Q: The target is a bacterial cytochrome c domain-containing protein: MLRQIFKHISKLFSLLVLTSLLACTNQSEPALQQSVTAPNKPVNYQRWYTTQQVEQGQALYTQYCQACHLANAKGTQSWKKRLEDGSFPPPPLNGTAHAWHHSLEVLMRVIHQGGIPMGGRMPAFGETLSDDEKRAVIAYFQSFWPDEIYQKWAQMNAR

The starting binder is a nanobody: QVQLVESGGGLVQAGGSLRLSCAASESIPSSYSMGWFRQAPGPEREFVATITWGAGFTYYRNSVKGRFTISRDNAKNTVYLQMNNMKPEDTAVYYCAAADTWLIEDPEEVDYWGQGTQVTVSS

A model of the two together, with the target as the first chain:
């Protein structure tokens, strides 16, 4: 009788000590220490575009871009292999290829100038789309970018 | 493996000029681009200028446009950056870069980096 009571009291005492330690560890990480020691360089960038720009961009993408870059900006499946003329096929614009390595300014210039002068096959849209319409197209295909990819792009774009 | 060796860095007074060179250890394929990045105190290298190796098309960061000129000599496997009318904000370590892309803008796309050369612009 006495031996069983001692075993149960000892187990209850160990549970109480564990709960005390968990409460103490939660209070031992002040926000000030993380702000001082961690290089809190990453900024959580808001998406620069509005829902209205994405909707306008979807319509423009469907009309001018989708025939080559395909639905949902998925691009050609074999986009990494050069065509017979040495150019690349239309790549994904959905964040899985190279588009997120380029600033908004460069994305605008590529849509404006196209790729034909440099041996590519993308036509120029500078006489077809206004600057606001080019931004709307970019907003649409950037809307497919996972948040991690968008944050990397926004950080590069802000510099 | 391509090795990039920068030269021409140093101290210059504001309004002065400096010319950077970057020699590649091997022939650069015509599909490549070469360029210049710079890093002031901070976490990331900043795009400055790029040139397509085969076609010779150039792109510049807006803050250097009209002051800086990128050029190449394909026979010497060398890219140049002519920096005119320099400003204190141009002070940085300048890095040569090469990548298999028609335009280098993001440091994460760079295939080969030089070791960097310090450029200091005194006021």
């Amino acid at each position: 009788m006495l031996r069983q009571i001692f075993k149960h009291i000892s187990k209850l005492f160990s549970l109480l000590v564990l709960t005390s330690l968990l409460a103490c560890t939660n209070q031992s990480e002040p926000a000030l220490q993380q702000s001082v020691t961690a290089p809190n360089k990453p900024v959580n960038y808001q998406r620069w575009y509005t829902t209205q720009q994405v909707e306008q961009g979807q319509a423009l993408y469907t009309q001018y871009c989708q025939a080559c870059h395909l639905a949902n900006a998925k691009g050609t499946q074999s986009w990494k292999k050069r065509l017979e003329d040495g150019s690349f096929p239309p790549p994904p614009l959905n964040g899985t290829a190279h588009a997120w390595h380029h600033s908004l300014e460069v994305l605008m210039r590529v849509i404006h100038q196209g790729g034909i002068p440099m041996g590519g096959r993308m036509p120029a849209f500078g006489e077809t789309l206004s600057d606001d319409e080019k931004r709307a197209v970019i907003a649409y295909f950037q809307s497919f970018w996972p948040d991690e990819i968008y944050q990397k792009w926004a950080q590069m774009n802000a510099r | 493996q391509v090795q990039l060796v920068e030269s021409g860095g140093g101290l210059v007074q504001a309004g002065g000029s400096l010319r950077l060179s970057c020699a590649a250890s091997e022939s650069i394929p015509s599909s490549y681009s070469m360029g210049w990045f710079r890093q002031a105190p901070g976490p990331e290298r900043e795009f400055v200028a790029t040139i397509t190796w085969g076609a010779g098309f150039t792109y510049y960061r807006n803050s250097v446009k009209g002051r800086f000129t990128i050029s190449r000599d394909n026979a010497k496997n060398t890219v140049y950056l002519q920096m005119n009318n320099m400003k204190p904000e141009d002070t940085a370590v300048y890095y040569c870069a090469a990548a298999d892309t028609w335009l280098i803008e993001d440091p994460e796309e760079v295939d080969y980096w030089g070791q960097g050369t310090q450029v200091t612009v005194s006021s």

Where do they meet?

A: On a largely helical site, where target V106, V110 and loop residue M118 offer nonpolar surface, flanked by H98, H101, H102 and R109. The binder approaches mainly with CDR2 and CDR3, and numbering is sequential along each chain. All structures, and all verdicts on binding, are computed rather than measured.

Q: Binder S31, in CDR1, only grazes target R82. Is S31W bad news for binding?

A: Yes, the prediction is worse. No reliable pose emerges, so any explanation is tentative, but tryptophan may be too bulky here.

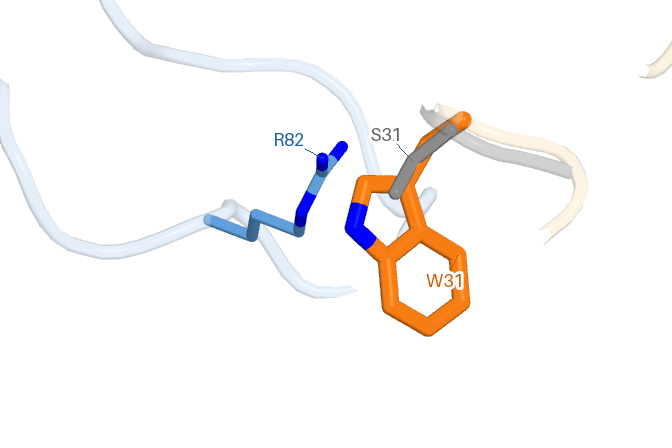
S31W overlaid on the earlier pose near target R82, with the old side chain gray, the new one orange and target residues blue. These views use one predicted model apiece and draw its polar contacts as dashes; the description keeps to bonds found in a majority of the models.

Q: Binder E105, in CDR3, lies against target H102, S103 and V106, hydrogen-bonding to the side chain and backbone of S103. Does E105T make a stronger partner?

A: No, a weaker one is predicted, with an uncertain pose. Threonine is probably too short to reach S103, so the starting sequence remains the working design.

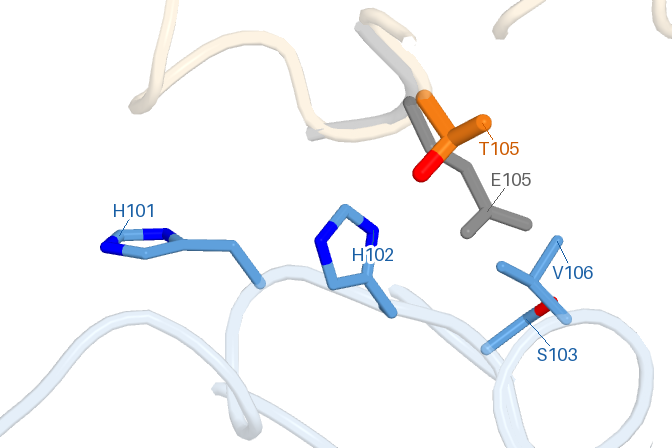
E105T overlaid on the earlier pose, with target H101, H102, S103 and V106.

Q: Binder F57, in CDR2, rests on target P117 and M118. Which binds more tightly, F57Y or the working design?

A: F57Y, by a large predicted margin, and it is carried forward. The ring stays on M118 and now also touches and hydrogen-bonds to target Q113. The added hydroxyl likely gives this nonpolar contact a polar anchor.

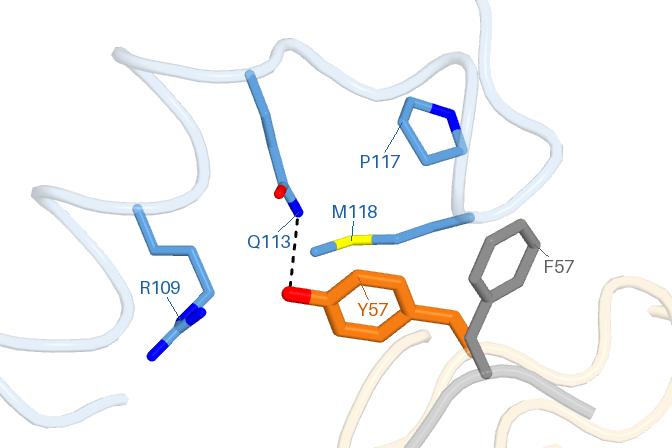
F57Y with target R109, Q113, P117 and M118.

Q: Binder S31 now hydrogen-bonds to target R82. Does S31W hurt in this setting?

A: Yes, it is predicted to be far worse, again without a dependable pose. The serine's hydrogen bond would go, and the large ring may not fit.

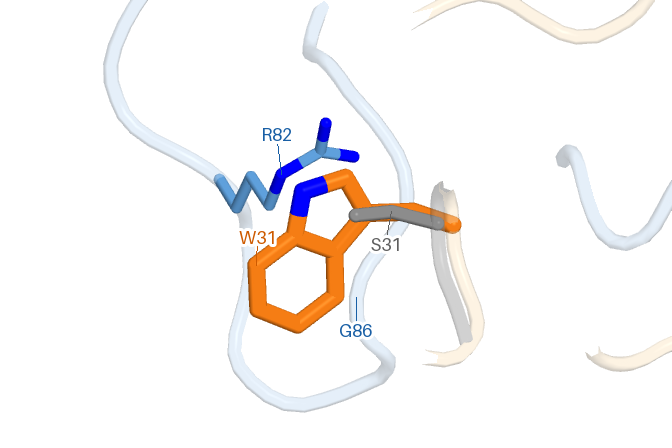
S31W overlaid on the earlier pose, with target R82 and G86.

Q: Binder W102, in CDR3, sits on target V110 and M118. Does W102F give the target a stronger partner?

A: No, an equivalent one in the model, so tryptophan stays. Phenylalanine keeps both contacts and adds target V106 and R109. New hydrogen bonds reach target R109 and H102, but binder Y57 loses its bond to Q113, and binder A55 and Y59 lose packing. The gains and losses may cancel.

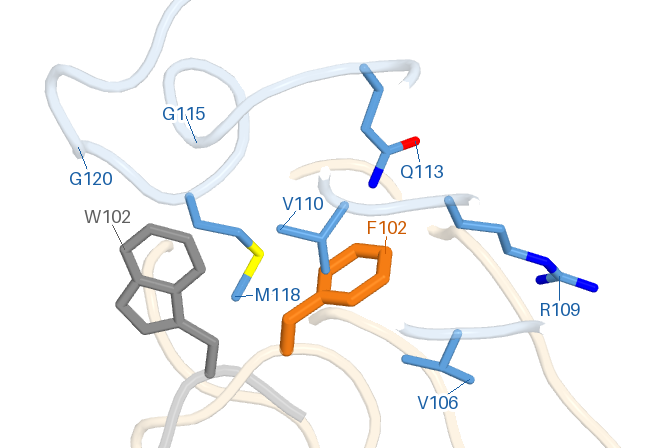
W102F with target V106, R109, V110 and M118.

Q: Binder A55, in CDR2, touches target M118. How does A55D compare with the working design?

A: Its predicted binding is much weaker, and no convincing pose is found. A carboxylate is probably costly to strip of water against a nonpolar methionine.

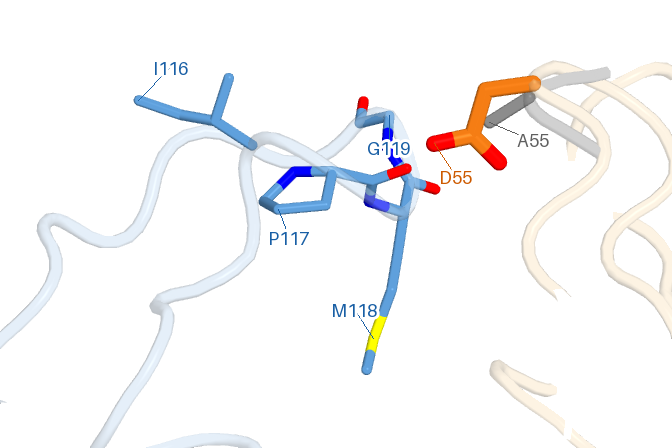
A55D overlaid on the earlier pose, with target I116, P117, M118 and G119.

Q: Binder Y57 contacts target M118 and hydrogen-bonds to Q113. Is Y57L bad news?

A: Yes, the prediction is far worse, with the pose unresolved. Leucine has neither the flat ring nor the hydroxyl, and both probably matter.

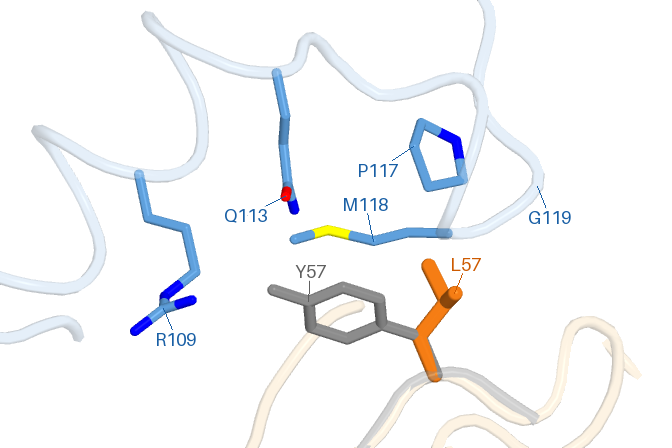
Y57L overlaid on the earlier pose, with target R109, Q113, P117 and M118.

Q: Binder T101, in CDR3, just brushes target H102. Does T101D make a stronger partner?

A: Yes, a much stronger one is predicted, and it joins the working design. The aspartate hydrogen-bonds to H102 and lies against target H98. The backbone of binder D100 also bonds to H98, and binder S31 meets target F88. A carboxylate plausibly suits this spot because histidines can donate hydrogen bonds to it.

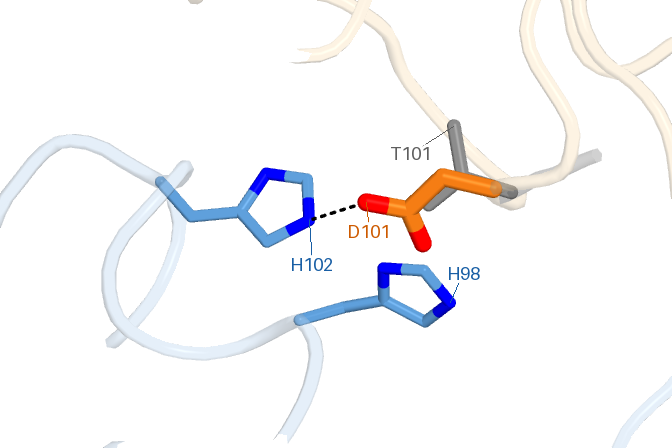
T101D with target H98 and H102.

Q: Back at binder A55, against target M118, which binds more tightly, A55P or the working design?

A: The working design, according to the prediction. Proline still touches M118, and binder L103 gains contact with target H102 and V106, so the contacts don't explain the drop. Proline may strain the loop.

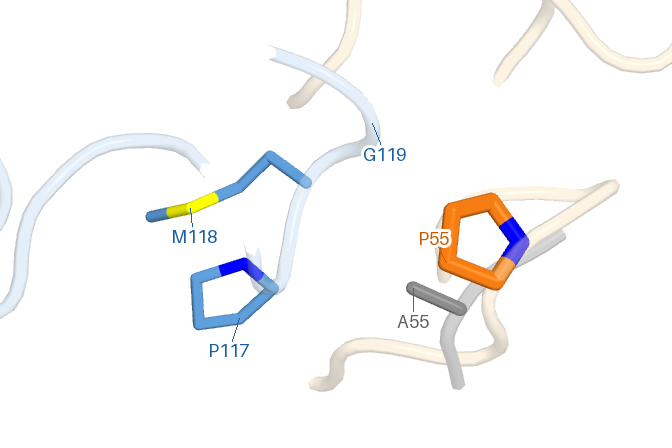
A55P with target P117, M118 and G119.

Q: Binder E109, in CDR3, hydrogen-bonds to target H98 and leans on H101. Does E109H harm binding?

A: Yes, severely in the model. Histidine touches target W100 and H101 but makes no bond to H98. Binder D100 and E105 also lose their bonds to target H98 and H102, despite some new packing nearby. The acid seems to help organize the network around these histidines.

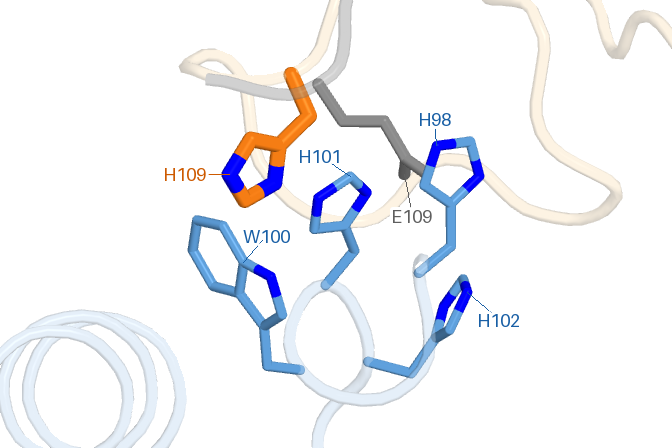
E109H with target H98, W100, H101 and H102.

Q: Binder Y59, in CDR2, spans target E105, V106 and R109, hydrogen-bonding to that glutamate. Does Y59V give a stronger partner?

A: No, a far weaker one is expected. Valine reaches only V106, and binder D106 loses touch with target M156. Binder K65 no longer sits near the like-charged R109, but that apparently cannot repay the lost ring and hydrogen bond.

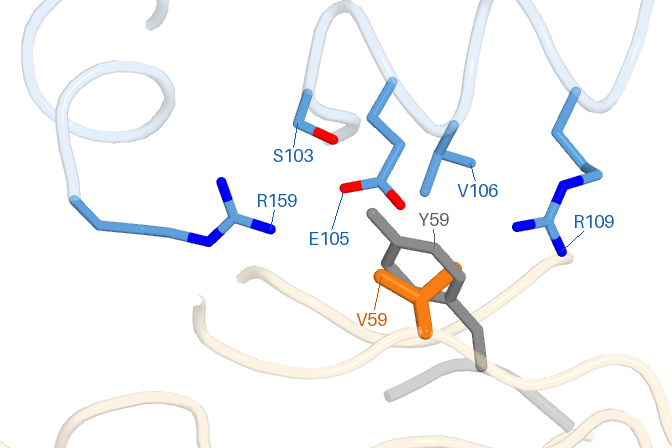
Y59V with target E105, V106 and R109.

Q: And Y59L, replacing the same tyrosine: is it tighter than the working design?

A: No, the working design is predicted to be far tighter. Leucine touches target E105 and V106, but lacks the hydrogen bond and the R109 contact. Binder Y57 also loses its bond to target Q113, though the backbone of binder T58 gains one to R109. Both replacements suggest that nonpolar bulk alone is insufficient here.

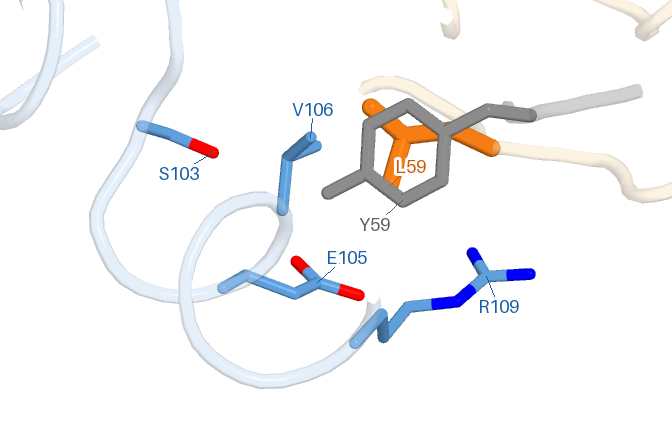
Y59L with target S103, E105, V106 and R109.

Q: With D101 in the binder, its W102 lies on target V110, G115 and M118. Is W102F bad news now?

A: No, the prediction is good news, and the change is kept. Phenylalanine nestles among target H102, V106, V110 and M118. Binder T52 loses contact with M118 and binder E105 its bond to H102, but this time Y57 keeps its bond to target Q113. Only T101D separates this from the earlier trial, so the smaller ring's benefit seems to depend on its neighbour.

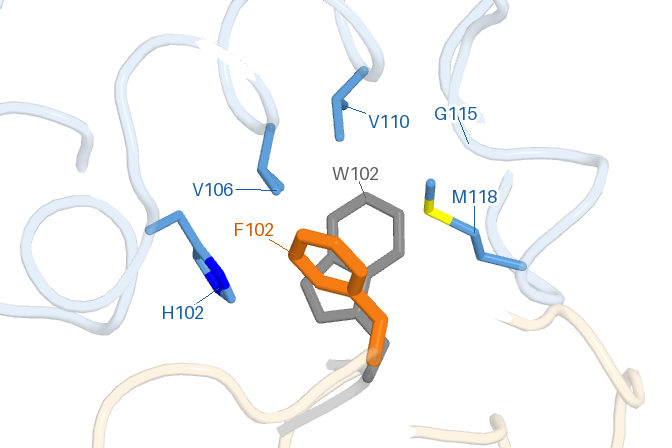
W102F with target H102, V106, V110, G115 and M118.

Q: Binder D106, in CDR3, hydrogen-bonds to target H101 and touches M156. Does D106S make a stronger partner?

A: No, a weaker one in the model. Serine still touches H101 but loses the bond and the M156 contact. Binder E105 regains its bond to target H102, which apparently does not make up for the missing carboxylate.

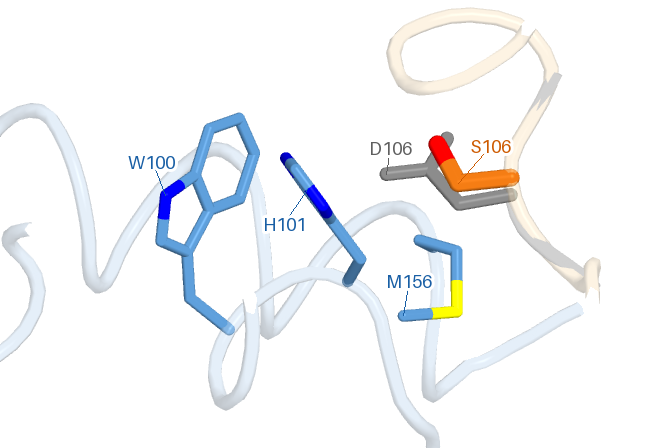
D106S with target W100, H101 and M156.

Q: Binder T52, in CDR2, hardly reaches target M118. Which binds more tightly, T52L or the working design?

A: Neither; their predictions look equivalent, so threonine stays. Leucine does settle against M118, but perhaps adds little where other binder residues already cover it.

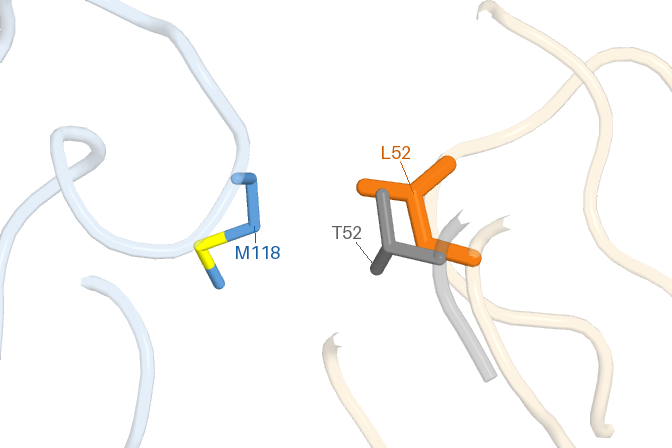
T52L with target M118.

Q: Binder Y57 now rests on target Q113, P117 and M118, still hydrogen-bonding to Q113. Is Y57M bad news?

A: Yes, predicted binding falls. Methionine contacts target R109, P117 and M118 but not Q113, and binder Y59 loses its packing on R109. As with leucine, the missing ring and hydroxyl are the likely cause.

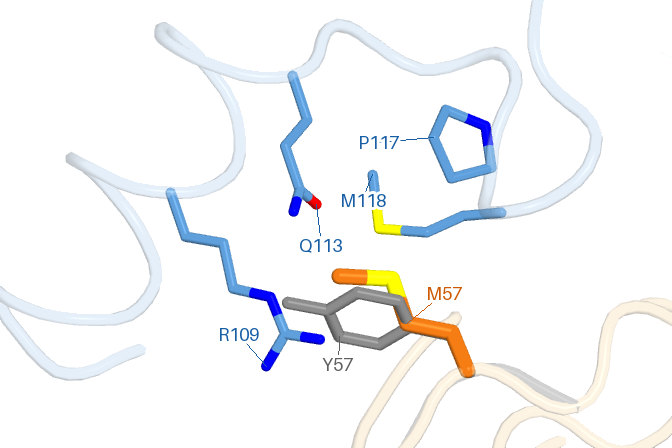
Y57M, with the old binder overlaid on the new pose, beside target R109, Q113, P117 and M118.

Q: Which design is best overall?

A: The one carrying F57Y, T101D and W102F, which has a confidently modelled interface and is predicted to bind far better than the start: QVQLVESGGGLVQAGGSLRLSCAASESIPSSYSMGWFRQAPGPEREFVATITWGAGYTYYRNSVKGRFTISRDNAKNTVYLQMNNMKPEDTAVYYCAAADDFLIEDPEEVDYWGQGTQVTVSS

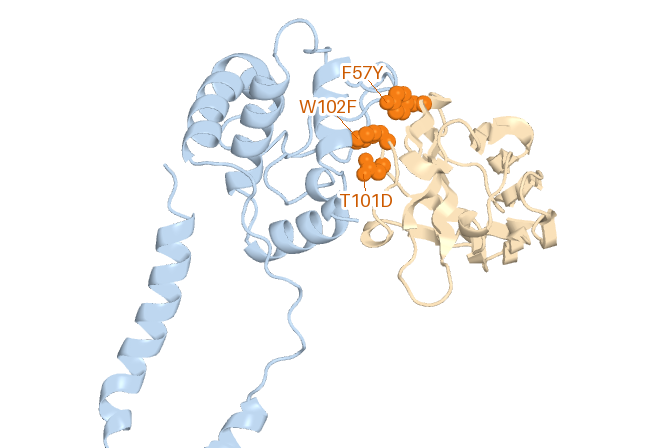
The final complex, with the target pale blue, the binder pale orange and the changed side chains as orange spheres.

Q: What does this target want from a binder?

A: The predictions favor aromatic rings over the nonpolar patch and acids beside the histidines. Tyrosines at binder 57 and 59 combine packing with hydrogen bonds to target Q113 and E105. Phenylalanine at binder 102 covers target V106, V110 and M118, and is preferred to tryptophan once binder D101 is present. Among the binder's acids, D101 engages target H98 and H102, E105 holds target S103, and D106 and E109 lie against target H101.

The predictions argue against aliphatic replacements for either tyrosine, trading those acids for the neutral side chains tried, tryptophan at binder 31, and aspartate or proline in place of the small alanine at binder 55. Leucine at binder 52 is tolerated but brings no expected gain.